Designing a minibinder for a bacterial type I site-specific deoxyribonuclease

The target is a bacterial type I site-specific deoxyribonuclease, or possibly one domain of it: MSLEQHIEEIRAGIKAGRFTNEASVSQGIVLRLLHALSWPSYDTQVVCPEYSLEGRRVDYALCHPPGKPIAFIEVKQIGQSEGAERQLFEYAFHVGVPLAVLTDGQEWNFFLPGEQGDYGERRVVL

The starting binder: SSEAERRRYVLPVFQFVARAVILSALSSDRPVDEDRIEDLFRRAGRAFGNTEDLEAQFRLARRLIREFKAR

Predicted structure:
């Protein structure tokens, strides 16, 4: 299946209201994109679901080398508070992850915790 | 080499970001802010130490966004 077909099907699902909760966005958008990119999604040392450290948790950590996070992906429902964004940012900074992503499937927030500047400067909303 | 290893493992992250950016742009009624998208890729490239793959992924994202918007 081509990249264009994946994008078209995800867009159609969004327009049809198919992704109504965190699990459906996680499965239908995030994991679908990772699969289309040939990430080894069955290798939990590379695509680590529910990555946790010191009582905190994120939906997915992408790891390289295995077990070492280089990106976080968190899925939230539409309308989630800014508190969830700040918590993800702080966790990524603490672990030393260069990129964190927060999404509800439609809106995508990118955090670059290692940059200089305040929180707003290290956050990109698309 | 270490650059080849880094390229192999960081490139999929950039590829994921490119697809996320495409979906974000196509899910919005607002005009696409290509400068902000380019800025994101540039900053992510610096964060991972890989600027060559960032340019390719930015160009891919820009091309596909323009193609989908033209339909």
């Amino acid at each position: 299946m081509s990249l264009e077909q994946h994008i078209e099907e995800i867009r159609a699902g969004i327009k049809a209201g198919r992704f109504t909760n965190e699990a459906s966005v996680s499965q239908g958008i995030v994991l679908r994109l990772l699969h289309a990119l040939s990430w080894p999604s069955y290798d939990t040392q590379v695509v680590c679901p529910e990555y946790s450290l010191e009582g905190r948790r994120v939906d997915y950590a992408l790891c390289h080398p295995p077990g070492k996070p280089i990106a976080f992906i968190e899925v939230k429902q539409i309308g989630q508070s800014e508190g969830a964004e700040r918590q993800l940012f702080e966790y990524a900074f603490h672990v030393g992850v260069p990129l964190a992503v927060l999404t509800d499937g439609q809106e995508w927030n990118f955090f670059l915790p290692g940059e200089q500047g305040d929180y707003g400067e290290r956050r990109v909303v698309l | 080499s270490s650059e080849a290893e880094r390229r192999r493992y960081v490139l999929p992250v950039f590829q994921f970001v490119a697809r996320a950016v495409i979906l974000s742009a196509l899910s919005s009624d607002r005009p696409v802010d290509e400068d902000r998208i380019e800025d994101l890729f540039r900053r992510a490239g610096r964060a991972f130490g890989n600027t060559e793959d960032l340019e390719a992924q930015f160009r891919l994202a820009r091309r596909l966004i323009r193609e989908f918007k033209a339909r």

Every structure here, and every gain, loss or lack of change, is a computed estimate rather than a measurement.

The first design makes the edit L26F in binder helix 1, where leucine rests against target R11. Does it lose or gain predicted affinity relative to the parent sequence, meaning the best design so far? It loses affinity. Phenylalanine touches target I7 and R11, and its backbone hydrogen-bonds to R11, but binder F68 loses contact with I7. The new ring may compete with F68 for space.

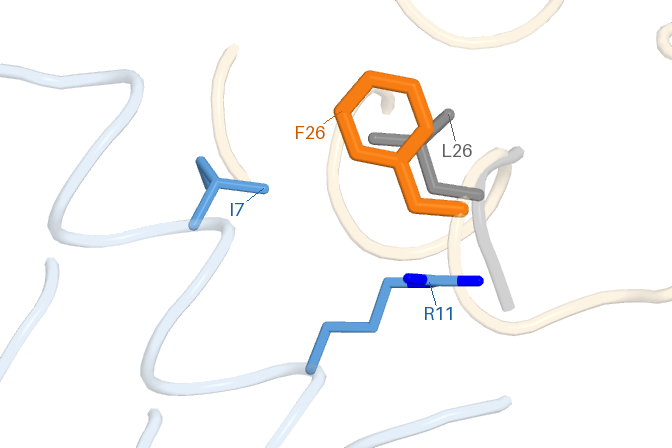
L26F beside target I7 and R11, with the old side chain in gray, the new one in orange and target residues in blue. These views use one predicted model apiece and draw its polar contacts as dashes; the discussion ignores those that don't recur across predictions.

Binder R19, in helix 1, lies against target L3, L33 and L37. Is R19Y harmful or helpful? Neither, according to the prediction. Tyrosine meets the same leucines, so its ring can probably replace the packing surface of arginine. A tie, like a loss, leaves the parent sequence unchanged.

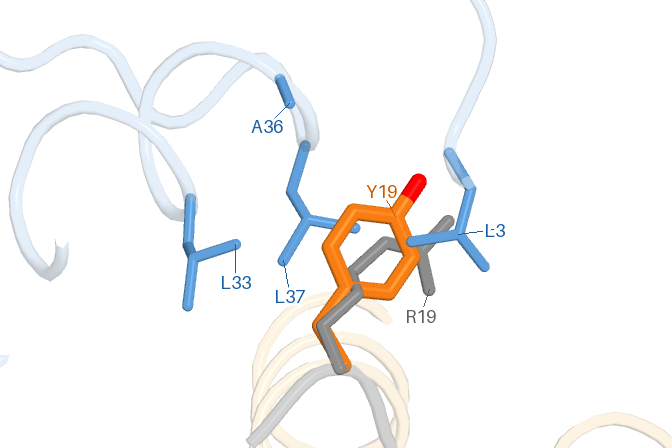
R19Y near target L3, L33, A36 and L37.

In helix 2, binder R36 touches target V124 and L126 and hydrogen-bonds to the backbone of V125. Is predicted binding up, down or flat with R36W? Far down. Of those partners, tryptophan keeps only V124. Contacts also shift elsewhere, with binder F16, R19 and L23 each losing some packing. A rigid ring probably cannot reproduce arginine's reach to the target backbone.

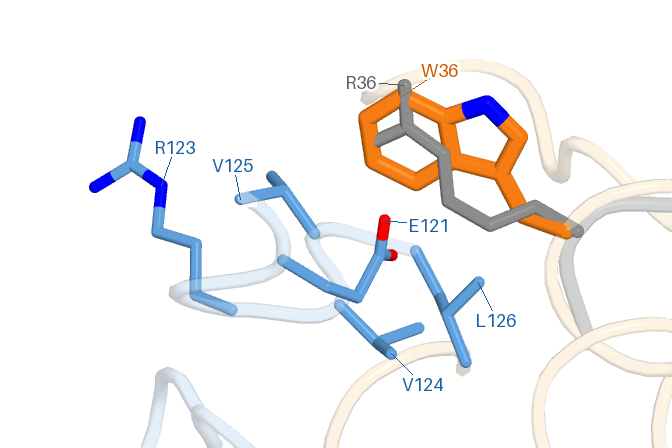
R36W with target E121, R123, V124, V125 and L126.

Near the start of helix 1, binder Y9 leans on target H64. Would you expect Y9T to lose or gain affinity? The prediction shows neither gain nor loss. The much smaller threonine still reaches H64, suggesting that this contact needs no aromatic ring.

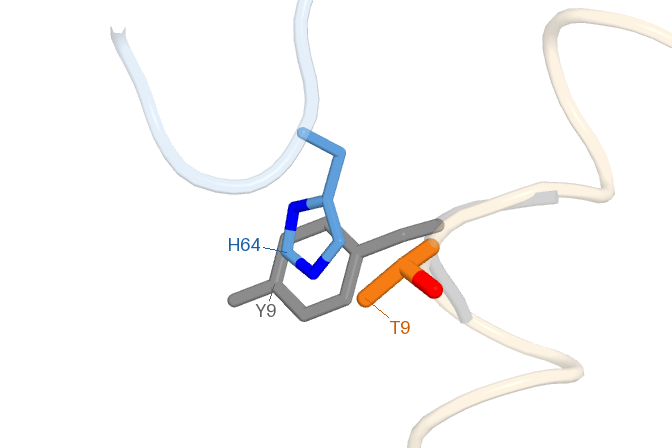
Y9T next to target H64.

Binder A44, in helix 2, only grazes target L112. Does A44E harm or help? It harms predicted binding greatly. The design cannot be placed reliably on the target, so its contacts are unknown. A plausible reason is that glutamate brings both bulk and charge into a tight, nonpolar space.

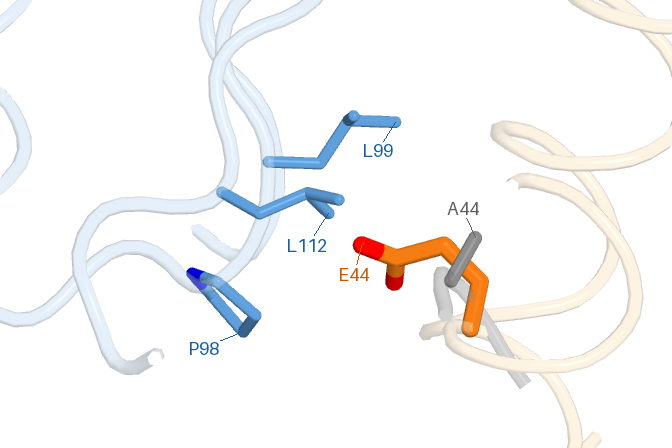
A44E laid onto the pose of the parent sequence, near target P98, L99 and L112.

From helix 3, binder F68 covers target E4, I7 and E8. Answer with up, down or flat: how does F68L affect computed binding? Flat. Leucine makes only glancing contact with target I7, E8 and R11. Since the looser fit has no clear cost, the ring's packing probably contributes little.

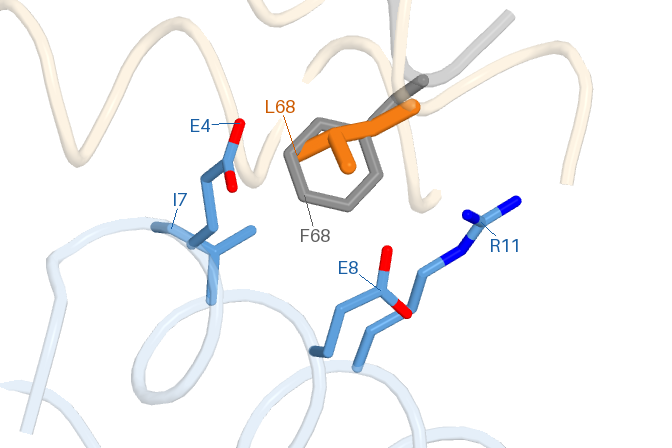
F68L beside target E4, I7, E8 and R11.

Binder L40, in helix 2, sits against target F110 and V124. Does L40I lose or gain affinity relative to the parent sequence? It is predicted to lose affinity. Isoleucine keeps both partners and adds target L126, while binder I37 loses L126 and binder F68 loses target I7. Branching closer to the backbone may disturb neighboring packing, and it generally suits a helix less well.

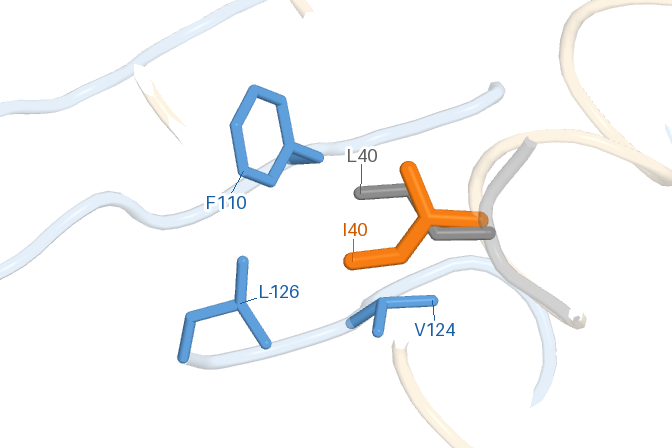
L40I with target F110, V124 and L126.

In the middle of helix 1, binder F16 nestles among target V30, L33, L34, L37, I73 and W108. Is F16L harmful or helpful? Harmful, by the computed estimate. Leucine holds on to target L33, L34 and L37 but no longer reaches V30, I73 or W108. It likely leaves part of this hydrophobic pocket empty.

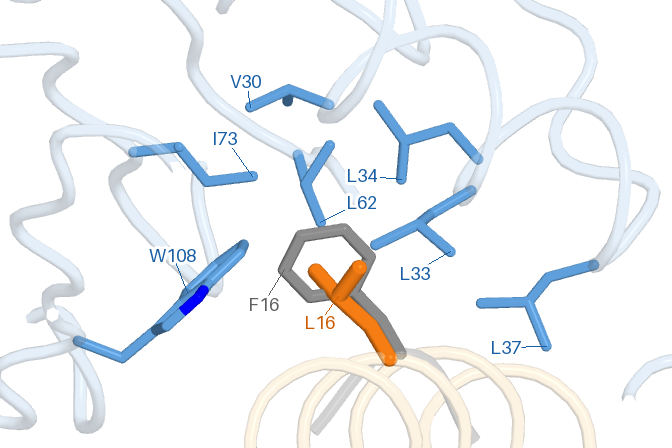
F16L among target V30, L33, L34, L37, I73 and W108.

Binder I22, also in helix 1, touches target I7. Does I22V send predicted binding up, send it down or leave it flat? It leaves it flat. Valine preserves the contact with I7, so isoleucine's extra carbon seems dispensable.

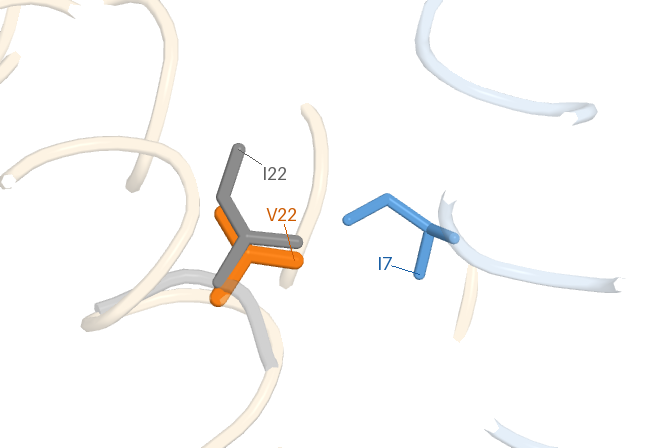
I22V next to target I7.

Its neighbor in the binder, L23, fits against target I7 and I10. Is affinity lost or gained with L23W? The prediction is a large loss. Tryptophan keeps those partners, adds target R11, I14 and W108, and hydrogen-bonds to the backbone of G105. However, binder F16, R19 and I22 lose target V30, L33 and I7, respectively. The bulky ring may wedge helix 1 out of position, so that richer local contact spoils the wider fit.

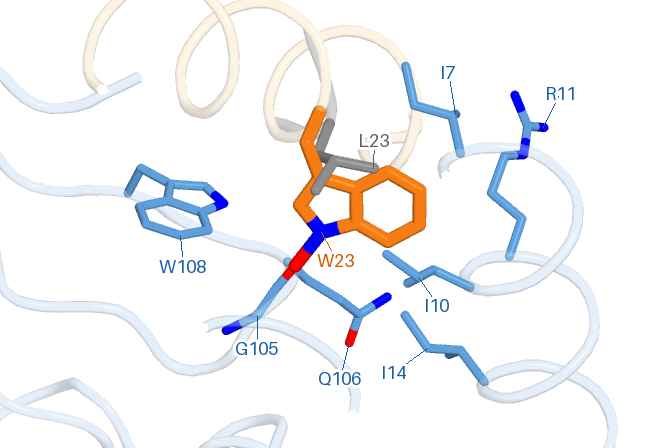
L23W among target I7, I10, R11, I14, G105 and W108.

L26Q returns to the helix 1 leucine that rests on target R11. Is this edit harmful or helpful? Harmful, the prediction says. The backbone of the glutamine hydrogen-bonds to R11, but the packing there disappears, and binder F68 loses target I7 and E8. Taken with L26F, this suggests that a medium-sized nonpolar side chain suits the site better than an aromatic or polar one.

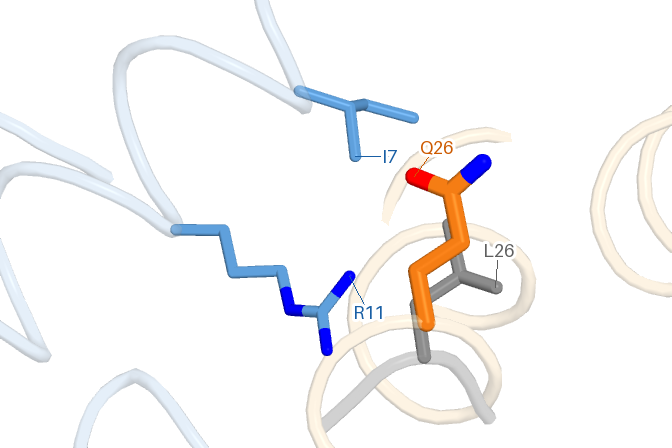
L26Q beside target I7 and R11.

Y9M again replaces the helix 1 tyrosine that meets target H64. Up, down or flat for modelled binding? Flat. Methionine also touches H64. With tyrosine, threonine and methionine faring alike, this position appears tolerant of both size and chemistry.

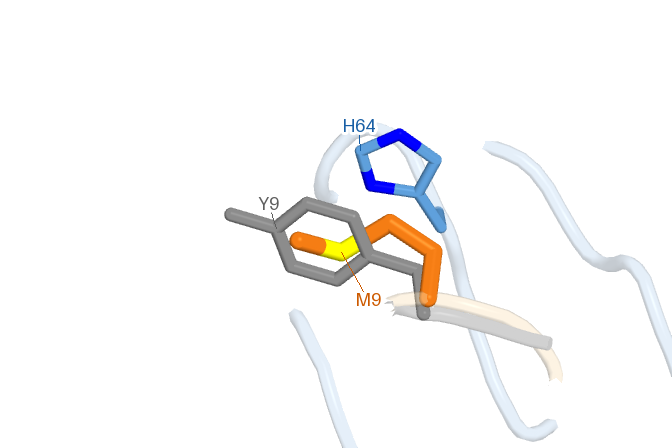
Y9M next to target H64.

Binder F48, in helix 2, lies across target I70, P98 and L99. Does the F48L design lose or gain predicted affinity? It does neither. Leucine retains only I70. Elsewhere, binder V17 loses target F110, and binder S24 loses its hydrogen bond to the backbone of target L126. The contacts do not explain why these losses are tolerated.

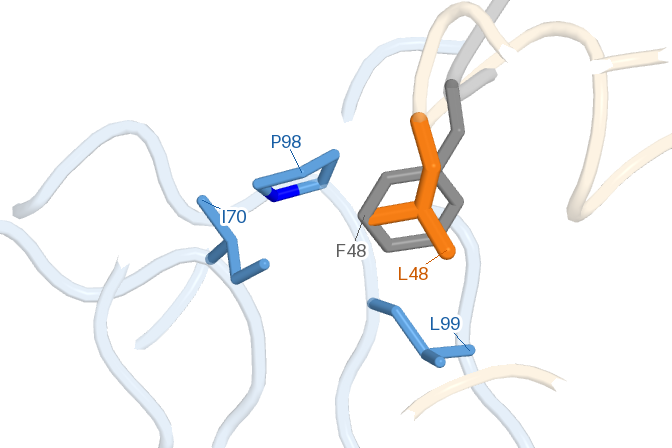
F48L with target I70, P98 and L99.

In helix 1, binder A20 presses its methyl group against target W108 and F110. Is A20G harmful or helpful? Helpful, by the prediction, and this design becomes the parent sequence. Glycine scarcely meets either ring, but nearby binder residues gain contacts: L23 reaches target W108, S24 hydrogen-bonds to the W108 backbone, and the backbone of L26 bonds to target R11. Binder R36 gives up its packing against target V124. Removing the methyl may let the helix settle closer, outweighing glycine's usual cost to helix stability.

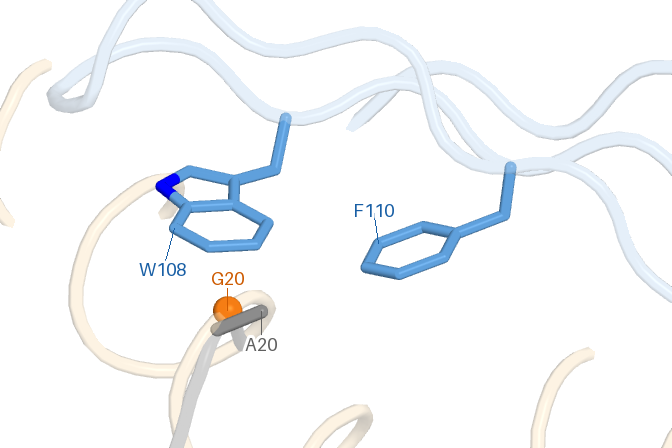
A20G facing target W108 and F110.

R19K changes the helix 1 arginine that lies along target L3, L33 and L37. Is expected binding up, down or flat against the new parent sequence? Down. Lysine keeps the charge and the same partners, so the contacts offer no explanation. Since tyrosine is tolerated in the starting sequence, a broad, flat end group may matter more here than positive charge.

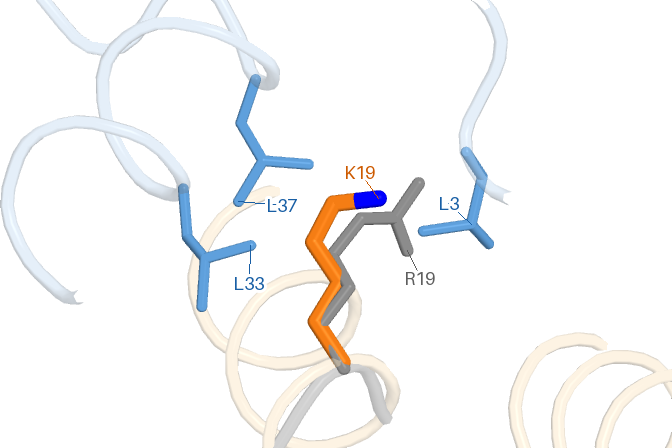
R19K near target L3, L33 and L37.

At the end of helix 1, binder S27 touches target Q106 and hydrogen-bonds to its backbone. Does S27N bring a loss or a gain in affinity? Neither is predicted. Asparagine makes the same interactions, suggesting that either small polar residue can serve.

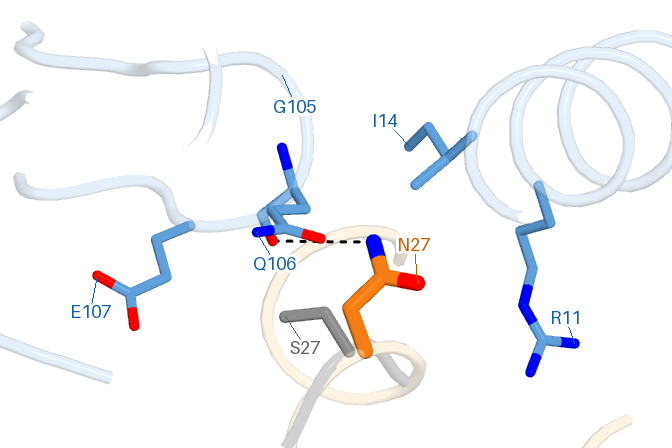
S27N with target R11, I14, G105, Q106 and E107.

Binder P12, in helix 1, rests against target W39. Does P12R harm or help? It helps predicted binding, and it joins A20G in the parent sequence. Arginine lies against target S38 and W39 and hydrogen-bonds to the backbones of target L37 and S38. Binder R6 gains contact with target H64, while binder I37 loses target L126. The gain probably comes from arginine reaching exposed carbonyls at the end of a target helix, though removing proline may also steady the binder's own helix.

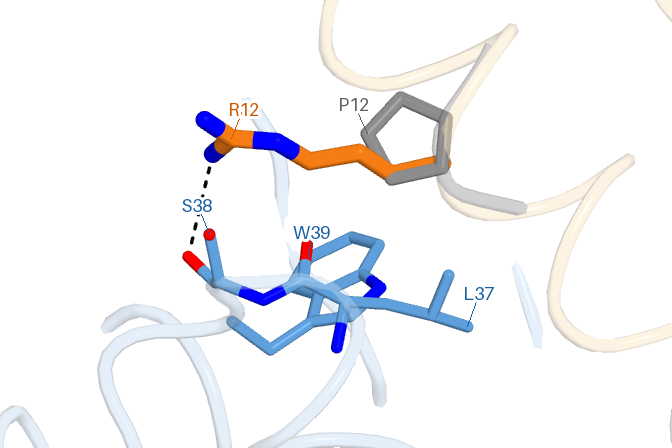
P12R beside target L37, S38 and W39.

Binder R46, in helix 2, just brushes target E115. Answer with up, down or flat: what does R46Y do to predicted binding? Flat, so the edit is not kept. Tyrosine makes no lasting contact with the target, and the position probably lies too far out on the rim to matter much.

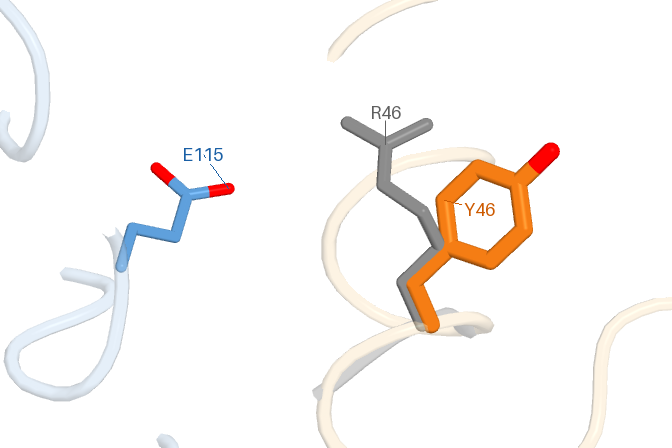
R46Y near target E115.

The best design overall is P12R+A20G, which is predicted to bind far better than the starting binder and has a confidently modelled interface: SSEAERRRYVLRVFQFVARGVILSALSSDRPVDEDRIEDLFRRAGRAFGNTEDLEAQFRLARRLIREFKAR

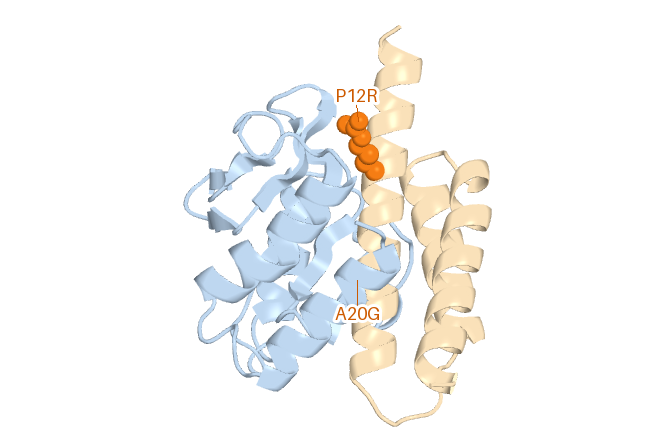
The final complex, with the target in pale blue, the binder in pale orange and the P12R+A20G positions as orange spheres.

The predictions favor a binder whose helix 1 sits snugly along the target's hydrophobic surface. They prefer phenylalanine to leucine at binder position 16, in the pocket that includes target V30, I73 and W108, and glycine to alanine at position 20, opposite target W108 and F110. Leucine is the best of the residues tried at binder positions 23, 26 and 40, while position 19 accepts arginine or tyrosine. Around this core, they favor arginines at binder positions 12 and 36, where they can hydrogen-bond to the target backbone.

Binder positions 9, 22, 27, 46, 48 and 68 tolerate the edits tried. The predictions argue against tryptophan at 23 or 36, glutamate at 44, lysine at 19, isoleucine at 40, and phenylalanine or glutamine at 26. Overall, they favor side chains that fill the available space without displacing their neighbors.